The surface this binder covers, on a class I SAM-dependent methyltransferase from the Patescibacteria group, centers on a greasy loop rich in leucine and aromatic side chains. Hydrophobic patches on neighboring helices extend it, and lysines and arginines dot the edges. The binder is a 77-residue minibinder with three helices.

Target: MAKDTEFYNKISGRYSEDRYPDVANSYTQSFFNRRLELLVSAIKQTVLVQGSGLSVLEIGCADGVVLRKIYEVFNKNISYLVGLDISPKMIEVASRENSDVGILFKVRNDYKDLRKFNLILEVGVINYTESVSSEMAYAHSVLDDGGYYICSFAGTDSLLNRIKPGDKGYNNFLSYEEYEESIKEFFTIEKKIPVGFFVPLLWRLPALARFKQPIIENLFKYISPNLFHENIYVLRKK

Starting binder: MPSRSDYTPEDREHLSNLTRFVRLAVRSRGAENPVESVAEAMSAAAARVRAQGRIGPDADDEEVVDAVDDALLEALR

Structure prediction before any mutation:
Amino acid sequence: MAKDTEFYNKISGRYSEDRYPDVANSYTQSFFNRRLELLVSAIKQTVLVQGSGLSVLEIGCADGVVLRKIYEVFNKNISYLVGLDISPKMIEVASRENSDVGILFKVRNDYKDLRKFNLILEVGVINYTESVSSEMAYAHSVLDDGGYYICSFAGTDSLLNRIKPGDKGYNNFLSYEEYEESIKEFFTIEKKIPVGFFVPLLWRLPALARFKQPIIENLFKYISPNLFHENIYVLRKK
Amino acid sequence: MPSRSDYTPEDREHLSNLTRFVRLAVRSRGAENPVESVAEAMSAAAARVRAQGRIGPDADDEEVVDAVDDALLEALR
């Protein structure tokens, strides 16, 4: 069992309530909402396959909130949606909470289907996996020609990881440059989207938390993208 | 977008302290790459706070940032 399974089993009952509230009251909640917003925007700007709908695989789907959002936003342009997670309890929650929509949820280690996808999502997951290269190889093997792989990574050179080195569950500790070298063995990087400019002294300002955080992030993403907590990568097969 | 009246005296004090910290970090660590000098100063403050036992091993991101904030404000006094 991967070392993250026990952790995610413990939090499965409250996962979406803690991360995606309607009104964000913390940096962490604001970060997850912003990341989801940027992910959906990236999908809208990057991928619609002519003559067919989206076939989406999400690796690390948790309780299914991201795939649910994809279903709601892209509705009639969906062929099929598959969500994988290492946690059986997360898959149980995802299946129950999304029983009204056609999404297949499976425990990752039980999923043996060889079907391919034109969109693969792996956001907030790769730092916890056993290796970056095995994630890249898997995604490459199940991605259609001309398809997109959208993933995210938290580099060790981010400001947050400098002041709080690594999450206790992280296995992959790479700078953004090192991570990008691993990616380039399998994929071309079409877009890099920084998320989360988490700065001591600055983030406590209430007006900044509600209004100026996107403005501040929009300014610094061009100057110092590697100080951001995560970067979302839009990738294509080589 | 908030008006100017949405900024409290506390908000204005925090911005002043940020400016003072940035100036201190650049002065002590170099002006050639000021963003990196600020990042290094914050990392050093976090290391000191951790060595002092002011951050527990299970502290979340906000608890860590709050403790670093307190240490930075103490250093400015």

All structures and effects on binding here are computed, not measured, and reflect how a predictive model judges the interface.

At the start, binder helix 3 lies along the target loop spanning F198 to L205, helix 2 covers target L159, R162 and I163, and helix 1 also touches the loop. Every mutation is in the binder, and each mutant is built from and compared with the parent, the best design so far.

Would V35H with V65M be a gain or a loss for binding? In helix 2, V35 rests on target L227, and in helix 3, V65 meets target F198.

Result: Neither is predicted, so the parent stays. H35 moves to target F220 and I223, and M65 adds target Y27 and W203, but the salt bridge from binder E36 to target R162 goes. New packing may be offset by lost polar contacts.

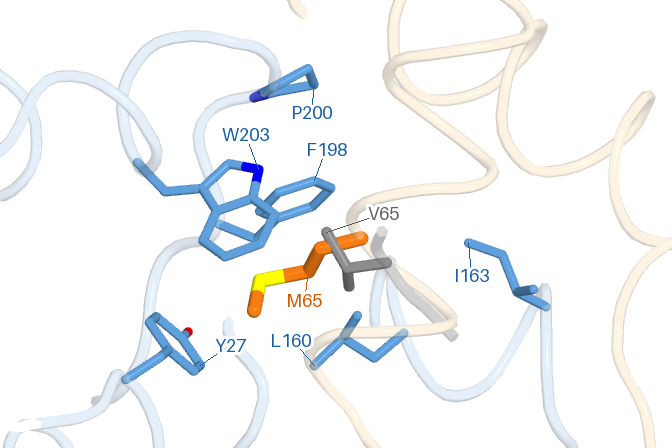
V65M near target Y27, F198 and W203, with the old side chain gray, the new one orange and target residues blue. Throughout, dashed lines are the polar contacts of just the one model drawn; a bond that most other predictions lack is treated as absent in the text.

What is the effect of L18Q, V35T and M42F? L18, in helix 1, touches target L201, V35 touches target L227, and M42, in helix 2, sits among target L159, I163 and P200.

Result: Negative, by prediction. The mutant cannot be placed reliably on the target, so its contacts are unknown. Making two greasy contacts polar could hurt, as could a rigid ring at position 42.

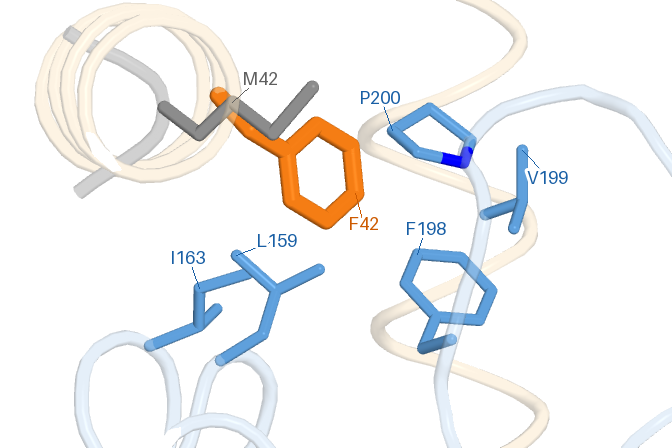
M42F beside target L159, I163 and P200.

Would a mutant with L18E and E36D outcompete the parent? L18 lies against target L201, while E36, in helix 2, pairs with target R162.

Result: No, it is expected to lose. Again no dependable binding arrangement emerges. A charge beside leucine is plausibly costly, and the shorter aspartate may struggle to reach the arginine.

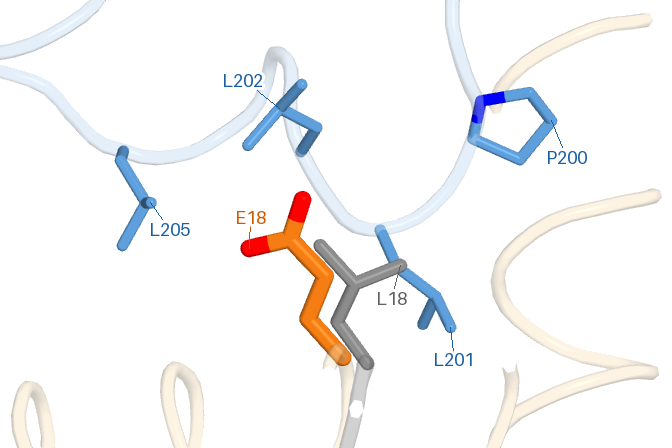
L18E, laid onto the parent's pose, near target L201, L202 and L205.

Could V65M with A75L give the binder a tighter hold? Both sit in helix 3, where V65 touches target F198 and A75 has no regular partner on the target.

Result: Yes, a tighter predicted hold, and this becomes the parent. M65 spans target Y27, L160 and F198, and binder E62 gains hydrogen bonds to target T28. L75 stays off the interface, so methionine's longer reach is the tempting explanation, though V65M brings no net gain alongside V35H and is never tested alone.

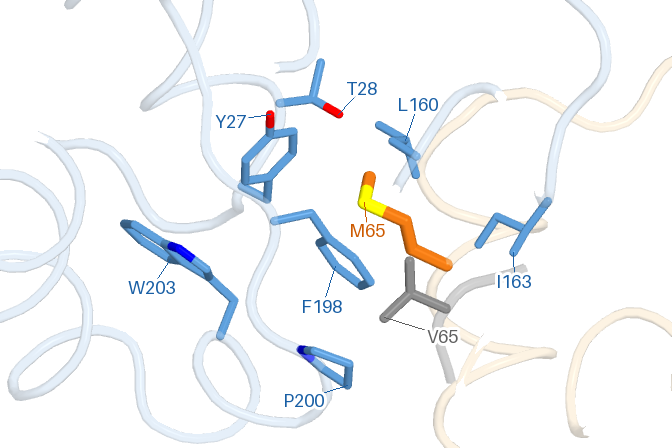
V65M among target Y27, L160 and F198.

Would D61V be a gain or a loss? D61, in helix 3, forms a salt bridge with target K164 but also sits near the like charge of target D167.

Result: A predicted gain, and it is carried forward. V61 settles on target L160 and the binder shifts, bringing its E62 to target W203 and R204. Relieving repulsion and adding a hydrophobic contact probably outweigh the lost salt bridge.

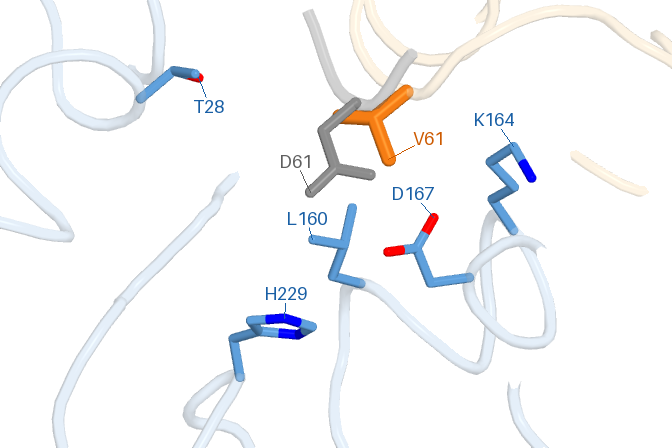
D61V with target L160, K164 and D167.

What do L15W and V64T do to binding? L15, in helix 1, leans on target L205, and V64, in helix 3, on target K164.

Result: Neutral, as modelled, and neither is kept. W15 reaches target L202 and I216, and T64 still touches K164. Binder D11 and L72 lose contacts, which may cancel whatever the large ring adds.

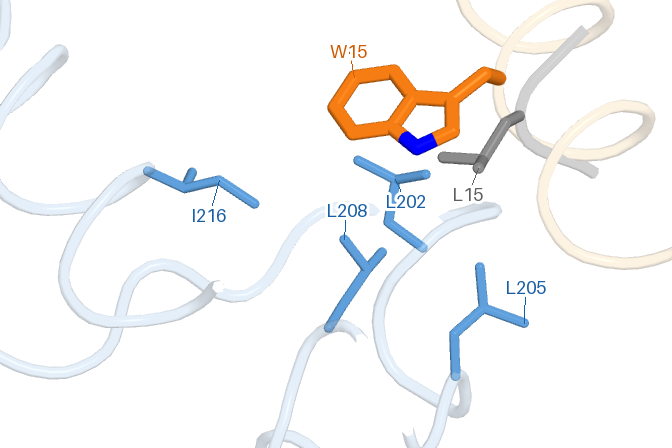
L15W near target L202, L205 and I216.

Would V35Q with V61Y beat the parent to the target? V35 contacts target L227, and V61 contacts target L160.

Result: No, the prediction has it losing. Q35 meets target F220 and I223, while Y61 keeps L160, adds target H229 and hydrogen-bonds to target N161. But the binder shifts, and its E36 parts from target R162. The bulky tyrosine may buy local contacts at the expense of the overall fit, though glutamine could share the blame.

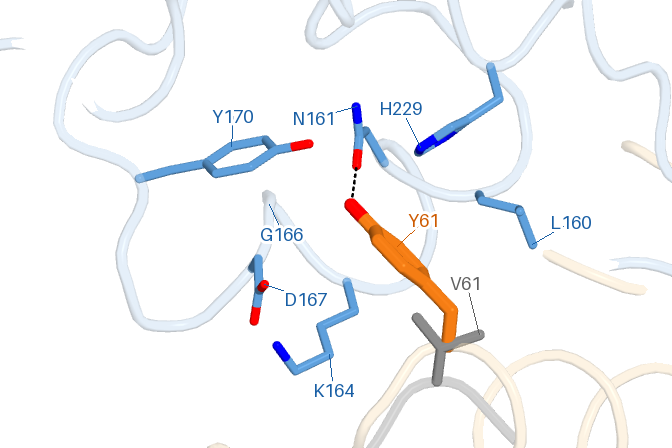
V61Y beside target L160, N161 and H229.

Could L15W, S43V and A59K tighten the hold? L15 touches target L205, S43 in helix 2 touches target R162, and A59, in the loop before helix 3, only grazes target K164.

Result: Yes, the computed hold is tighter, and all three enter the parent. W15 now lies on target K212, V43 stays on R162, and K59 still just brushes K164. Nearby, binder I55 and P57 engage target K164, and P57 also meets target D167. A better seated loop may be the benefit, but no single mutation can claim it.

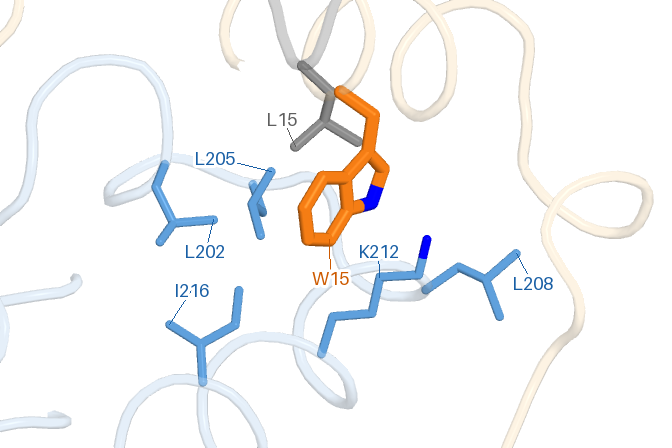
L15W with target L205, L208 and K212.

Would K59R, D66Y and L72G add up to a gain or a loss? K59 skims target K164. In helix 3, D66 touches target W203 and forms a salt bridge with target R204, while L72 covers target P200 and L201.

Result: A large predicted loss. R59 remains marginal, Y66 touches R204 without the charge pairing, and G72 has no lasting contact. Losing the salt bridge and the leucine's packing probably matters, and glycine may also weaken the helix.

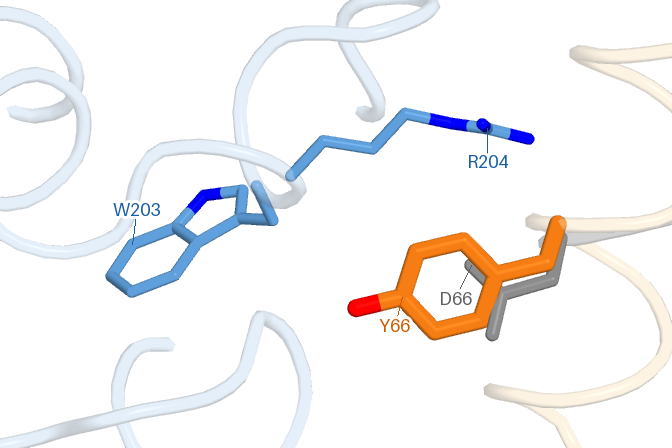
D66Y next to target W203 and R204.

What is the verdict on M42L, R50A and E62Q? M42 sits on target L159 and P200, and R50, in helix 2, hydrogen-bonds to the backbone of target I163. E62, in helix 3, hydrogen-bonds to target Y27 and T28 and touches target W203.

Result: Negative, and strongly so in the prediction. L42 keeps its partners and Q62 keeps the hydrogen bonds, though not W203. A50 loses its contact, and binder P57 comes away from the target. R50 may help anchor that loop, but its role is not isolated here.

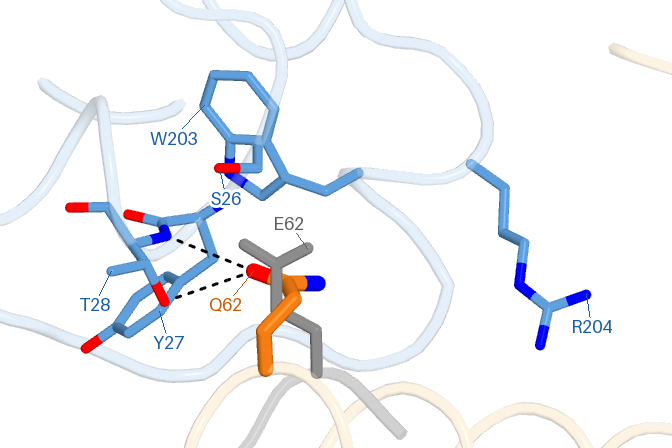
E62Q near target Y27, T28 and W203.

Would the A46V and D66F mutant outcompete the parent? A46, in helix 2, faces target I163, and D66 engages target W203 and R204.

Result: No, it is predicted to lose badly. V46 adds target L159 and R162, and F66 keeps both neighbors but cannot form a salt bridge. The binder shifts, breaking the polar links of its E36 and R50. Extra bulk at 46 may displace helix 2, compounding the missing charge.

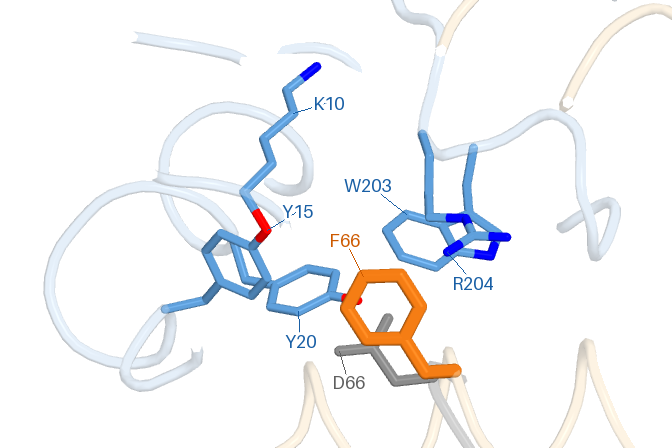
D66F by target W203 and R204, with the old binder laid onto the new pose.

Could K59L alone give a firmer grip? This loop lysine makes only glancing contact with target K164.

Result: No, the modelled grip is looser. L59 is just as peripheral, yet binder I55 loses target K164, and binder P57 loses target D167 and K168. Position 59 seems to act indirectly, perhaps through the shape of the loop.

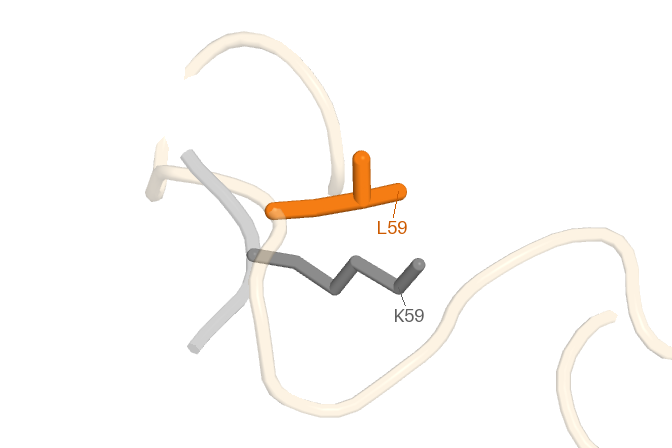
K59L, with no target residue close enough to be drawn.

Are L18F, V35L and D58E a gain or a loss? In this parent, L18 only skirts target P200, L201 and L202, V35 rests on target F220, and the loop residue D58 has no consistent contact.

Result: A heavy computed loss. F18 meets target V199, P200 and L202, and L35 adds target L227, so their own contacts do not explain it. Binder I55 and P57 again lose contacts, which suggests a disturbed loop.

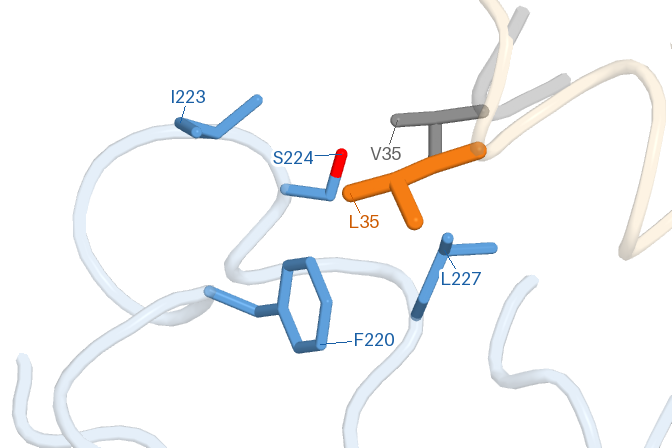
V35L near target F220 and L227.

What is the effect of M42W? M42 fits against target L159 and P200.

Result: Negative, by a wide predicted margin. W42 touches the same residues, while binder L72 loses target P200. That small change hardly explains the drop, but the site may suit a slim, flexible chain better than a broad ring.

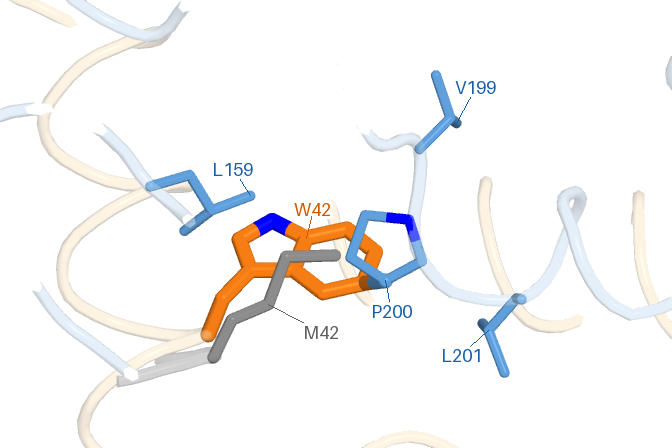
M42W with target L159, P200 and L201.

Would V43L with A46Q win out over the parent? These helix 2 neighbors touch target R162 and I163, respectively.

Result: No, it is expected to fall far behind. Q46 still meets I163, but L43 leaves the target, and the binder shifts, losing contacts from its E36, R50 and I55. As with A46V, larger side chains may keep this face from sitting close.

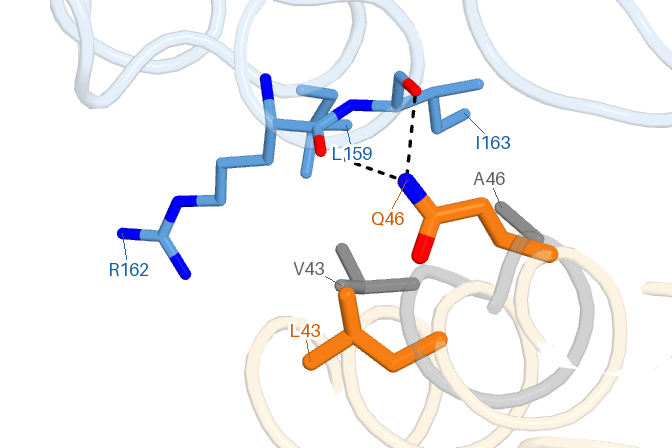
V43L and A46Q opposite target L159, R162 and I163.

Could Y7V, D66F and V68L strengthen the hold? Y7, in the opening loop, lies on target L208 and hydrogen-bonds to target K212. D66 pairs with target R204, and V68, in helix 3, touches target P200.

Result: No, the predicted hold is much looser. V7 loses its contacts, F66 touches R204 without a salt bridge, and L68 moves to target F198. Every mutant with an aromatic at 66 fares very poorly, which points to the aspartate, although other mutations always come along.

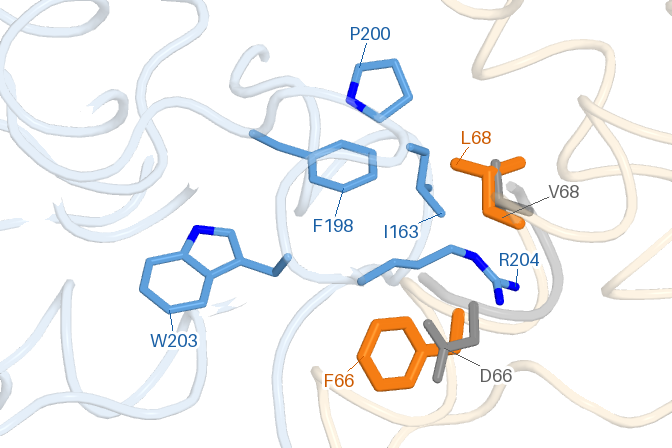
D66F and V68L near target F198, P200 and R204.

Would A39I be a gain or a loss? A39, in helix 2, is just within reach of target L159, R162 and L227.

Result: Neither one, as computed, so the parent stands. I39 packs against L159 and L227, and binder E40 replaces E36 as the partner of target R162. There appears to be room for a larger side chain but little reward for it.

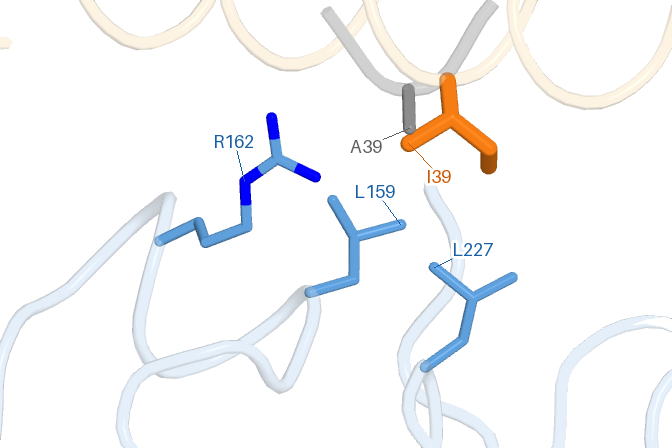
A39I among target L159, R162 and L227.

The best design carries L15W, S43V, A59K, D61V, V65M and A75L. It is predicted to bind far better than the starting binder, with a confidently modelled interface.

Final binder: MPSRSDYTPEDREHWSNLTRFVRLAVRSRGAENPVESVAEAMVAAAARVRAQGRIGPDKDVEEVMDAVDDALLELLR

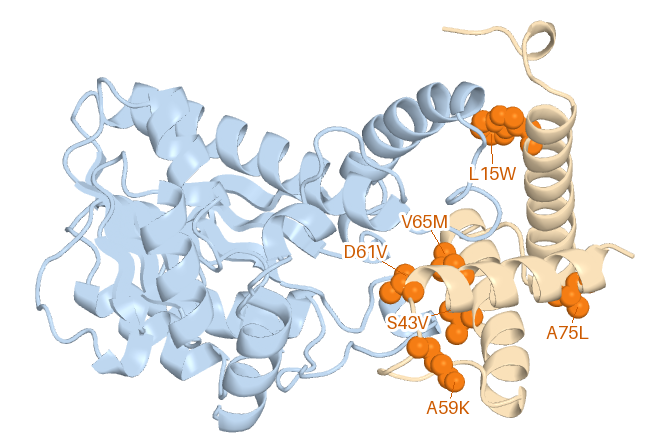
The whole final complex, with the target pale blue, the binder pale orange and side chains that differ from the start as orange spheres.

So what does this target want? The predictions favor a hydrophobic face on helix 3, with binder M65, V68, L72 and L73 covering the target loop from F198 to W203. They also favor a compact, uncharged valine at binder position 61 against target L160, the only gain traced to a single mutation. Acidic residues frame this face: binder E62 hydrogen-bonds to target Y27 and T28, D69 to target L201 and W203, and D66 pairs with target R204.

On helix 2, the favored set is flexible M42 against target L159 and P200, modest V43 and small A46 against target R162 and I163, and E36 and R50 making polar links at either end. The binder's I55 and P57 engage the target around K164, apparently helped by lysine at 59, while its Y7 and W15 meet target K212.

The predictions argue most directly against tryptophan at binder position 42 and leucine at 59. Combined mutations also caution against aromatics at 61 or 66, polar residues at 18, extra bulk at 46, and trimming Y7, R50 or L72. Above all, they favor side chains that add packing without unseating the contacts around them.